# A nanobody on the helical face of a bacterial carrier domain

The target is a carrier domain-containing protein from bacteria.

Target sequence: MRLAALPLTPNGKLDRKALPAPDDSAASSQPFEAPCGEVEERLARIWSELLDLPRVGRHDDFFALGGHSLLAVRLIERMRHEDLHADVASIFTAVSLAELARATTRLKEILL

Starting binder, a nanobody (VHH) numbered sequentially along the chain shown: EVQLQASGGGFVQPGGSLRLSCAASGYPIEYLDVGWFRQAPGKEREFVSAIGGVRRPGTYYADSVKGRFTISRDNSKNTVYLQMNSLRAEDTATYYCAPTFKDSGGNFASEDDYWGQGTQVTVSS

Predicted structure:
């Protein structure tokens, strides 16, 4: 029930056609630039799913797009499922998708 | 996985004090926005107080507890506290702590899987 209220960033869905963020308006005014490289592309997909956004650009800030500390916990979980690893501090200090991607390590797997 | 466990409830007379603890595990508390909520029998769960993590610093209180309750955080113990003073009968409830967020309407909420068992506070003669 609460989920429908969560990203009431004027309905991150209300203008699916336009990416809204009223209290985050400054961040939403950034020009879109597509993710560059596999890590950025994977992170962008994870962010878009968690934030319920149609797309995420490489200069977007997770928290400015409506993220919060609980969603960041879920982000860590999703990243680990895709063998993407970053320190918790990096997730909370990165100001863009691209910055987080640079702090993210790909662990294909530890072969035993 | 992040887990928050509330404790410190008990029986107290009106005008008394209690301190509740919300101990976190699996995640450093300084990064979490943590909220206290309470639910009396037959009533809906309501917001009590919140303390923000590094991305949203600050403390917040419901009007009904402002001036009587104080929220704080001790990162070295990975714990958030709720100091409750001047307790009244209407403060009687089960108190829960949970990771919280502020929705677009400005209301504090959490997700269902984080409510835990809570701790009982009873203010009565």
């Amino acid at each position: 029930m609460r989920l429908a209220a969560l990203p009431l960033t004027p309905n991150g869905k209300l203008d699916r056609k336009a990416l809204p963020a009223p209290d985050d308006s400054a961040a939403s005014s950034q020009p879109f630039e597509a993710p560059c490289g596999e890590v950025e592309e994977r992170l962008a997909r994870i962010w878009s799913e968690l934030l319920d956004l149609p797309r995420v650009g490489r200069h977007d800030d997770f928290f400015a797009l409506g993220g919060h500390s609980l969603l960041a916990v879920r982000l860590i979980e999703r990243m680990r499922h895709e063998d993407l690893h970053a320190d918790v501090a990096s997730i909370f200090t990165a100001v863009s998708l691209a910055e987080l991607a640079r702090a993210t390590t790909r662990l294909k797997e530890i072969l035993l | 996985e992040v887990q928050l466990q509330a404790s410190g409830g008990g029986f107290v007379q009106p005008g008394g004090s209690l301190r509740l603890s919300c101990a976190a595990s699996g995640y450093p508390i300084e990064y979490l926005d943590v909220g206290w909520f309470r639910q009396a029998p037959g009533k809906e769960r309501e917001f009590v107080s919140a303390i923000g993590g590094v991305r949203r610093p600050g403390t917040y209180y419901a009007d009904s507890v402002k001036g009587r309750f104080t929220i704080s955080r001790d990162n070295s113990k990975n714990t958030v506290y709720l100091q409750m003073n001047s307790l009244r009968a209407e403060d009687t409830a089960t108190y829960y702590c949970a990771p919280t967020f502020k929705d677009s309407g400005g209301n504090f909420a959490s997700e269902d899987d984080y409510w835990g068992q809570g701790t009982q506070v009873t203010v009565s003669s």

Everything here, structures and outcomes alike, is computed by a model that judges the interface; nothing has been measured.

## CDR1 against Val88, Ala89 and Phe92

The starting nanobody is the first template. The first step puts arginine in place of Tyr31 in CDR1 and glycine in place of Ser104 in CDR3. Annotation for the pair: probably a much worse binder. In the template, Tyr31 lies against the target's Val88, Ala89 and Phe92, while Ser104 only grazes Ala5 and Thr9. The model cannot place the new version reliably, so its contacts can't be read. A likely problem is arginine's charge, which suits a greasy patch poorly. The template is unchanged.

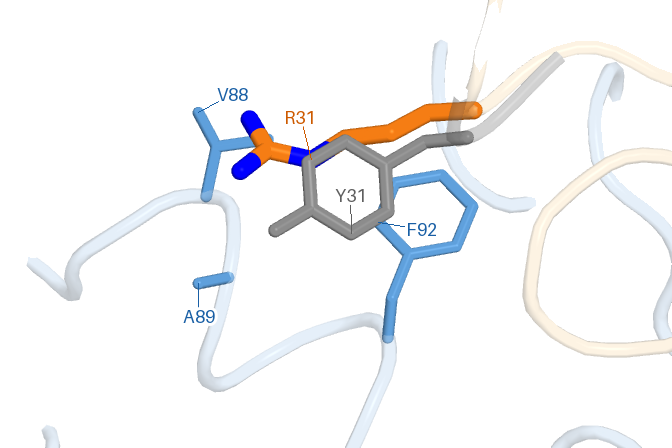
Arginine in place of Tyr31, with the old side chain in gray, the new one in orange and the target's Val88, Ala89 and Phe92 in blue. Here and below, any dashes link polar atoms that lie close in one sampled model; some don't hold up in repeat predictions, and the text doesn't count them.

Next come tyrosine in place of Leu32 (CDR1) and leucine in place of Asp103 (CDR3). The double mutant is classed as affinity-reducing, by prediction. Leu32 has only light contact with the target's Ser69 and Val73; Tyr32 covers both and reaches Val88 and Phe92. Yet the binder resettles: its Tyr27 loses Val73 and Phe92, and the side chain of its Asp33 loses a hydrogen bond to Ser69. Perhaps the bulkier ring crowds its neighbors. Residue 103 makes no lasting contact either way. The template stays.

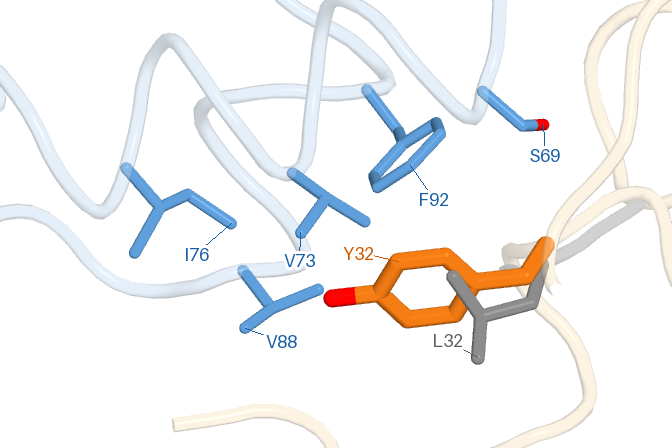
Tyrosine in place of Leu32, with the old binder laid onto the new pose and the target's Ser69, Val73, Ile76, Val88 and Phe92 drawn.

The third step is a single substitution, leucine in place of Tyr27 in CDR1. A note on this one: predicted binding goes up, and the mutant becomes the new template. Tyr27 spans the target's Val73, Ile76, Val88 and Phe92, whereas Leu27 keeps only Val88 and Phe92 as the binder shifts. Fewer contacts, then, but a better prediction. One plausible reading is that a compact, wholly nonpolar side chain suits this oily surface better than a ring carrying a hydroxyl.

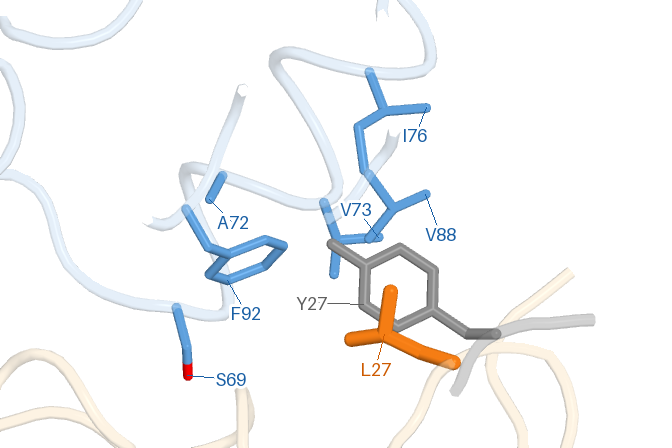
Leucine in place of Tyr27, with the target's Ser69, Ala72, Val73, Ile76, Val88 and Phe92 drawn.

The new template now takes leucine in place of Tyr31, plus asparagine in place of Ser110 in CDR3. Following this pair, predicted binding to the target is strongly reduced. Leu31 still meets Val88, Ala89 and Phe92, so the loss isn't one of reach; the missing aromatic ring may matter. Elsewhere, the binder's Leu32 gains Phe92, but Asp33 loses its side-chain hydrogen bond to Ser69 and Phe101 comes away from Leu70. Ser110's faint touch on Leu70 also goes. The two changes can't be separated, and the template stands.

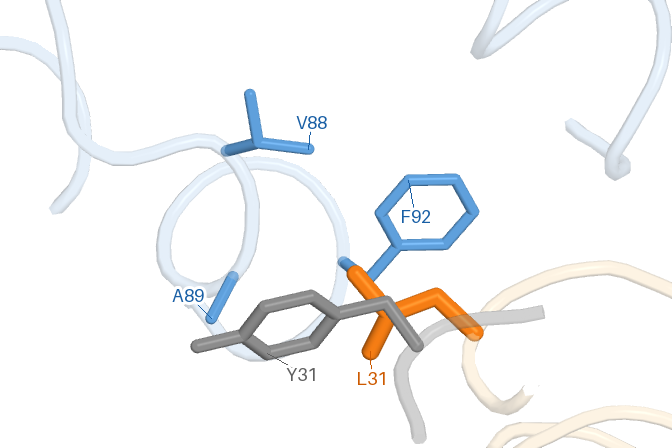
Leucine in place of Tyr31, with the target's Val88, Ala89 and Phe92 drawn.

## Ser104, at the rim of CDR3

Here methionine stands in place of Ser104, alone. With this mutant, target binding is expected to be diminished, and the template is kept. Neither side chain holds a lasting contact with the target, so the contacts don't explain the drop.

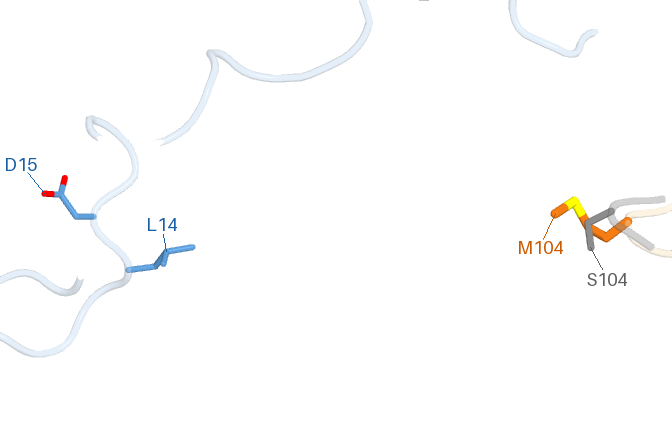
Methionine in place of Ser104, with the target's Leu14 and Asp15 drawn.

The same position then receives isoleucine, together with threonine in place of Leu32. Annotation: probably a far worse binder. Ile104 merely brushes the target's Lys17, and Thr32 has only glancing contact with Ser69 and Phe92. CDR1 rearranges around them: Leu27 trades Val88 for Val73, Pro28 moves onto Val88, Tyr31 leaves Val88 for Thr93, and Asp33's side chain drops its hydrogen bond to Ser69. Threonine, smaller and more polar than leucine, probably offers little to Val73 and Phe92. The template remains as it was.

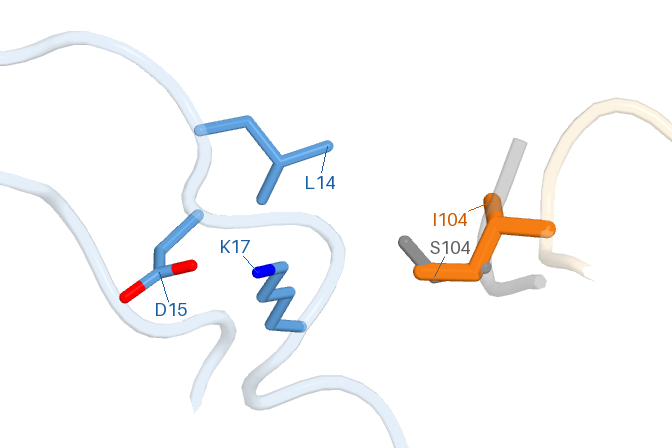
Isoleucine in place of Ser104, with the target's Leu14, Asp15 and Lys17 drawn.

## Arg55 of CDR2 and the Asp61–Phe63 edge

Phenylalanine in place of Arg55 is paired with leucine in place of Ser110. The model classes the mutant as strongly affinity-reducing. In the template, Arg55 forms a salt bridge with the target's Asp61, lies over Phe63 and Phe92, and hydrogen-bonds to the backbone of Phe92 and Ala94. Phe55 keeps Phe92 and adds Ala89, but an uncharged ring cannot replace the salt bridge, a likely part of the cost. Leu110 finds no stable partner, and CDR1 shifts, with Asp33's side chain losing Ser69. The template holds.

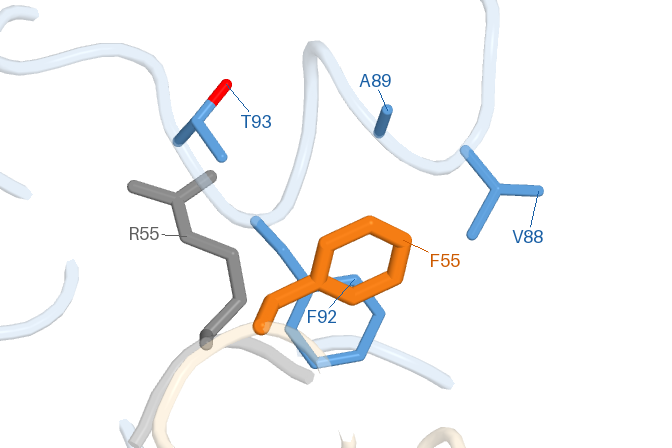
Phenylalanine in place of Arg55, with the old binder laid onto the new pose and the target's Val88, Ala89, Phe92 and Thr93 drawn.

Leucine now replaces Arg55, with serine in place of Phe101 in CDR3. A note on the pair: predicted binding goes down, and the template does not change. Leu55 retains Phe63 and Phe92 but loses every polar link. Ser101 hydrogen-bonds to the target's His68 yet gives up Leu70. The shift also brings the binder's Glu1 close to the target's Glu77, two like charges. Lost charge pairing at position 55 is again a reasonable suspect, though Phe101 changed too.

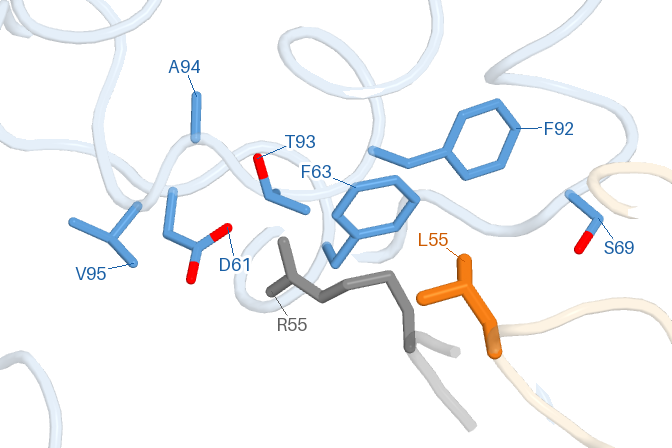
Leucine in place of Arg55, with the target's Asp61, Phe63, Ser69, Phe92, Thr93, Ala94 and Val95 drawn.

## Ser69, Leu70 and the base of CDR3

In this step glutamate takes the place of both Asp33 in CDR1 and Asp103 in CDR3. Following the double substitution, binding to the target is predicted to be greatly reduced. Residue 33 keeps its backbone hydrogen bond to the target's Ser69, but the side-chain one disappears. The charge is the same, so the extra length of glutamate may be what fits badly. The binder's Tyr114 gains Val73 and a hydrogen bond to Glu77, without rescuing the result. Residue 103 remains without a stable contact, and the template is retained.

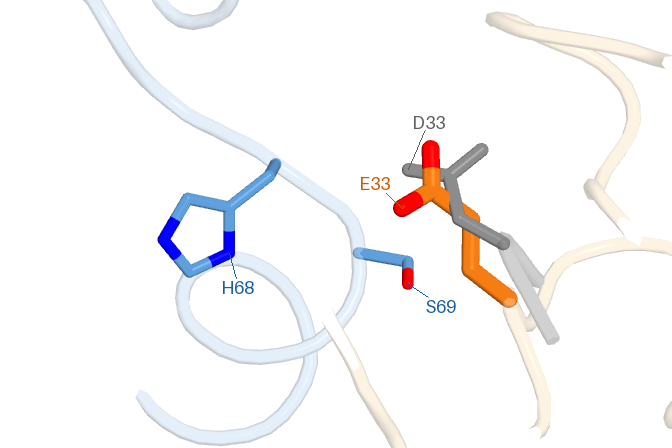
Glutamate in place of Asp33, with the target's His68 and Ser69 drawn.

Threonine in place of Pro99 joins serine in place of Phe101, both in CDR3. In this mutant, target binding is modelled as severely diminished, so the template persists. Pro99 and Phe101 both cover the target's Leu70; Thr99 scarcely reaches it, and Ser101 keeps only His68. Glu111 also loses its salt bridge with Arg74. Two more polar side chains probably leave Leu70 poorly covered, but the pair can't be split.

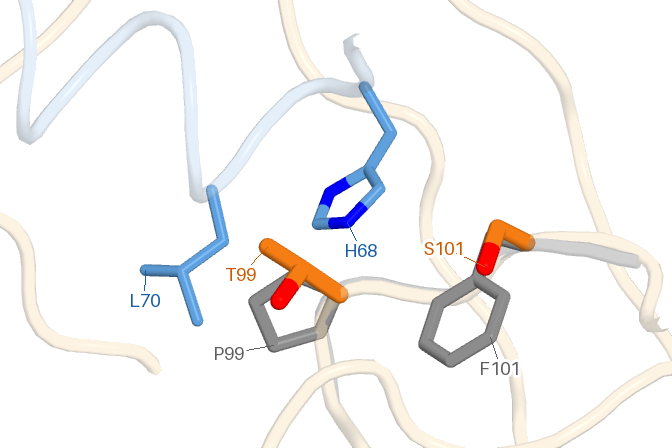
Threonine in place of Pro99 and serine in place of Phe101, with the old binder laid onto the new pose and the target's His68 and Leu70 drawn.

Tyrosine returns in place of Leu27, alongside tyrosine in place of Asp112. Annotation: probably a worse binder, with the template kept. Tyr27 regains Val73 and Ile76 and holds Val88, but loses Phe92. Tyr112 just reaches Leu70, while Phe101 and Glu111 both leave that residue and Asp33's side chain loses Ser69. The drop fits the earlier preference for a nonpolar side chain at 27, although Tyr112 may contribute.

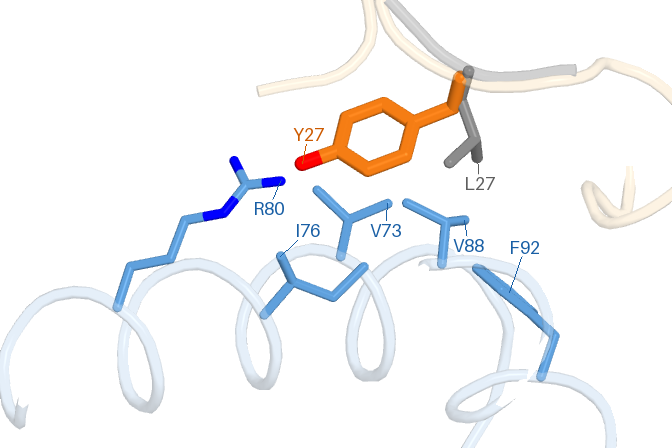
Tyrosine in place of Leu27, with the target's Val73, Ile76, Arg80, Val88 and Phe92 drawn.

## Back along the helices

Phenylalanine in place of Tyr31 comes alone. The mutant is classed as affinity-neutral, again a prediction, and the template keeps its tyrosine. Phe31 meets the same Val88, Ala89 and Phe92. Removing the hydroxyl costs nothing noticeable, which suggests that the aromatic ring does the work.

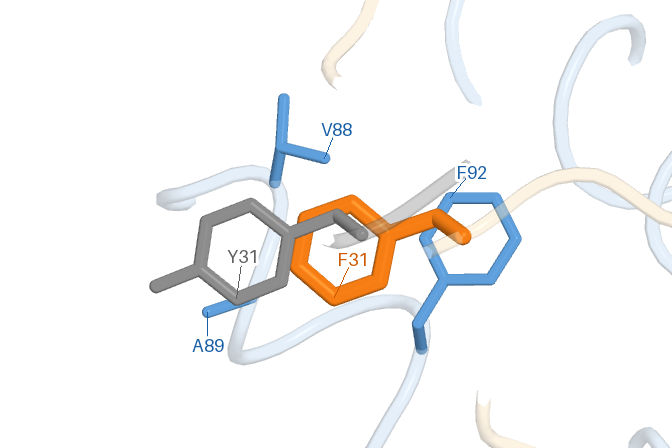
Phenylalanine in place of Tyr31, with the target's Val88, Ala89 and Phe92 drawn.

Aspartate in place of Pro99 is combined with leucine in place of Ser104. A note on these: predicted binding goes down, leaving the template in place. Asp99 looks well connected, touching Ser69 and Leu70 and hydrogen-bonding to Ser69 and to the backbone of Leu70. Still, a charged group beside Leu70 may pay more to shed water than it recovers. Glu1 again nears the target's Glu77, and Leu104 has no lasting contact.

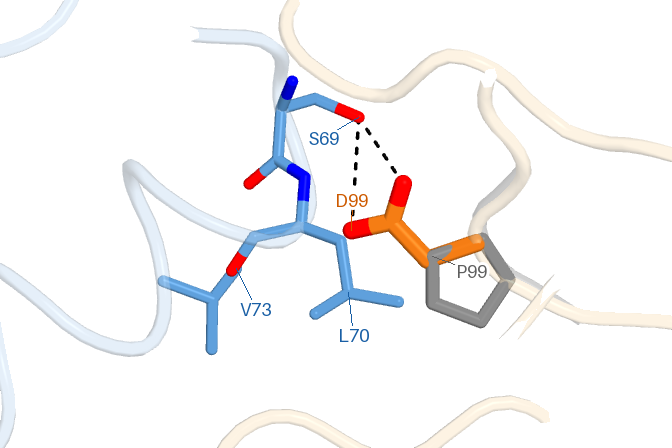
Aspartate in place of Pro99, with the old binder laid onto the new pose and the target's Ser69, Leu70 and Val73 drawn.

Histidine goes in place of Leu32 and isoleucine in place of Asp103. Following both, binding to the target is predicted to be much reduced, and the template is untouched. His32 rests on Ala72, Val73 and Phe92, more than Leu32 manages, but its polar ring is a doubtful match for them. Meanwhile Leu27 leaves Val88 and Phe92, and Asp33's side chain loses Ser69. Val2 and Gly26 gain contacts with Glu77 and Arg80. Ile103 finds nothing stable.

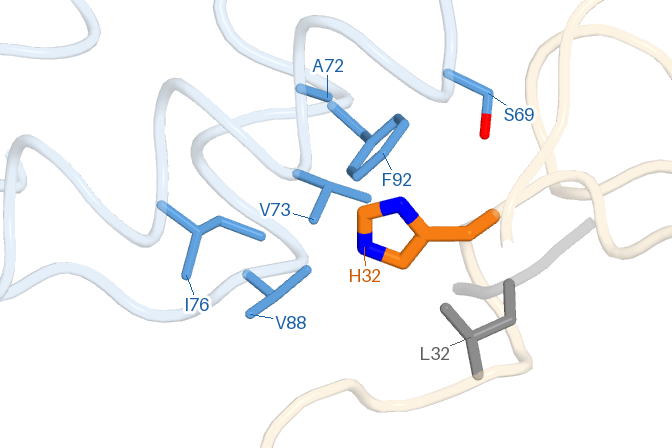
Histidine in place of Leu32, with the target's Ser69, Ala72, Val73, Ile76, Val88 and Phe92 drawn.

Tyrosine in place of Arg55 is tested by itself. For this mutant, target binding is expected to be diminished; the template carries on. Tyr55 lies on Phe92 and Thr93, but the salt bridge to Asp61 and the hydrogen bonds to the target's backbone are gone. The binder's Arg56 picks up Phe63, while Leu27 loses Phe92. With no partner substitution to blame, losing arginine's charge is a likely cause.

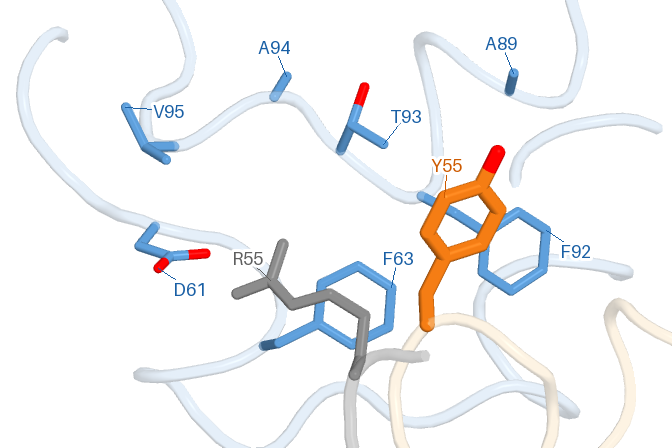
Tyrosine in place of Arg55, with the target's Asp61, Phe63, Ala89, Phe92, Thr93, Ala94 and Val95 drawn.

Isoleucine in place of Leu32 arrives with tyrosine in place of Phe101. Annotation: probably a better binder, and the pair enters the template. Ile32 sits firmly on Val73 and Phe92, and Tyr101 keeps His68 and Leu70. Val2 and Gly26 gain backbone hydrogen bonds to Glu77 and Arg80. Leu27 leaves Val88 and Phe92 and Asp33's side chain loses Ser69, just as with His32, so those losses alone don't decide the outcome. A nonpolar residue at 32 plausibly helps, but Tyr101 may share the credit.

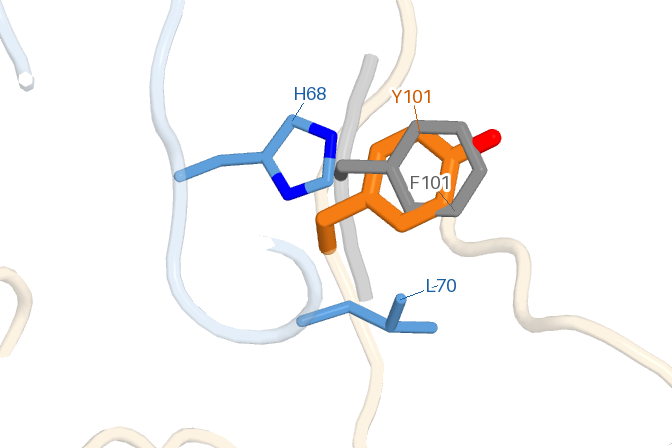
Tyrosine in place of Phe101, with the target's His68 and Leu70 drawn.

## The charged corner at Arg74 and Glu77

Tyrosine in place of Pro99 is joined by glutamine in place of Asp113. The mutant is classed, by prediction, as strongly affinity-reducing, and the template stays. Tyr99 keeps Val73 and adds Leu70. Asp113 has a salt bridge with the target's Arg74; neutral Gln113 hardly meets it, a probable weakness. Leu27 recovers Val88 and Phe92, and Arg55 regains Asp61, but Val2 and Gly26 lose their links to Glu77 and Arg80.

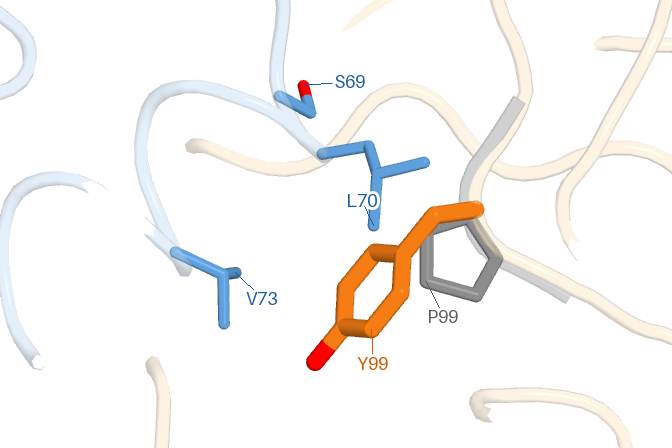
Tyrosine in place of Pro99, with the old binder laid onto the new pose and the target's Ser69, Leu70 and Val73 drawn.

Tryptophan in place of Phe108 is made together with lysine in place of Asp113. A note on the pair: predicted binding goes up, and it joins the template. Lys113 exchanges the salt bridge with Arg74 for one with Glu77, a sensible pairing of opposite charges. Pro99 loses Val73. Trp108, like Phe108, has no lasting contact with the target, so its share is unexplained.

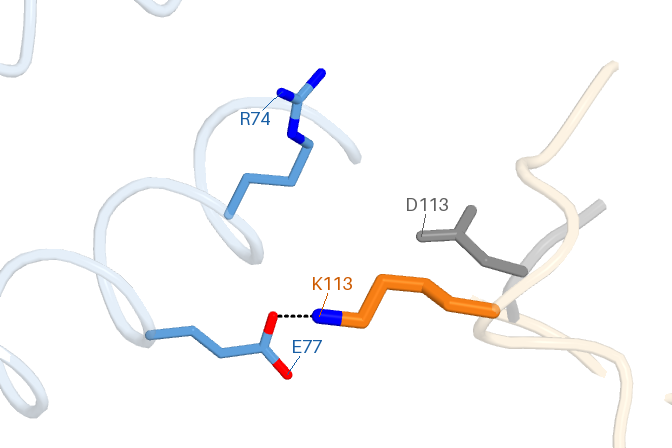
Lysine in place of Asp113, with the target's Arg74 and Glu77 drawn.

This last template is the overall best, predicted to bind far better than the starting nanobody. It carries Leu27, Ile32, Tyr101, Trp108 and Lys113.

Final binder sequence: EVQLQASGGGFVQPGGSLRLSCAASGLPIEYIDVGWFRQAPGKEREFVSAIGGVRRPGTYYADSVKGRFTISRDNSKNTVYLQMNSLRAEDTATYYCAPTYKDSGGNWASEDKYWGQGTQVTVSS

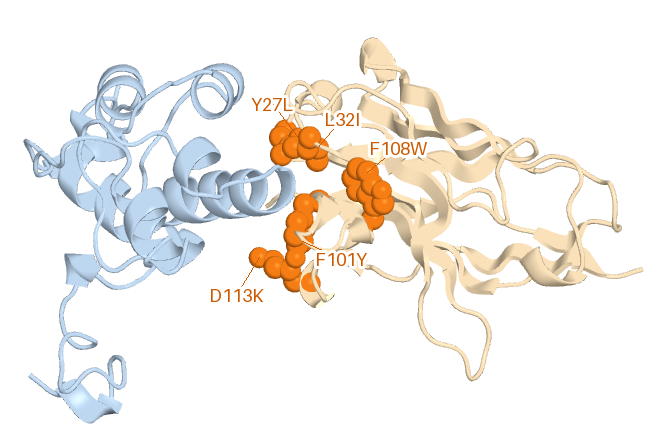
The whole final complex, target in pale blue and binder in pale orange, with the side chains that differ from the start as orange spheres.

## What this target wants from a binder

The predictions favor a greasy CDR1 against the target's Val73, Val88 and Phe92. Position 31 wants an aromatic ring, with tyrosine and phenylalanine equivalent; leucine and arginine fare badly, though each came with a partner. Position 27 favors leucine over tyrosine, a gain seen in isolation. Position 32 seems to want isoleucine, while tyrosine, threonine and histidine all sit in losing pairs. Aspartate at 33 is worth keeping, since the one trial of glutamate, also in a pair, does poorly.

In CDR2, Arg55 should stay: tyrosine loses on its own, and phenylalanine and leucine lose in company. Its salt bridge to Asp61 is absent from the final model, however, where it lies over Phe63 and Phe92.

In CDR3, Leu70 favors proline at 99 and an aromatic residue at 101. Threonine, aspartate and tyrosine at 99, and serine at 101, appear only in losing pairs. Near the charged corner, Glu111 pairs with Arg74 and Lys113 with Glu77, so matching each charge with its opposite looks wise, and a neutral residue at 113 looks risky. Ser104 is best left alone, for reasons the contacts don't reveal.

Above all, added contacts are no guarantee: several substitutions touch more of the target and are still predicted to bind worse.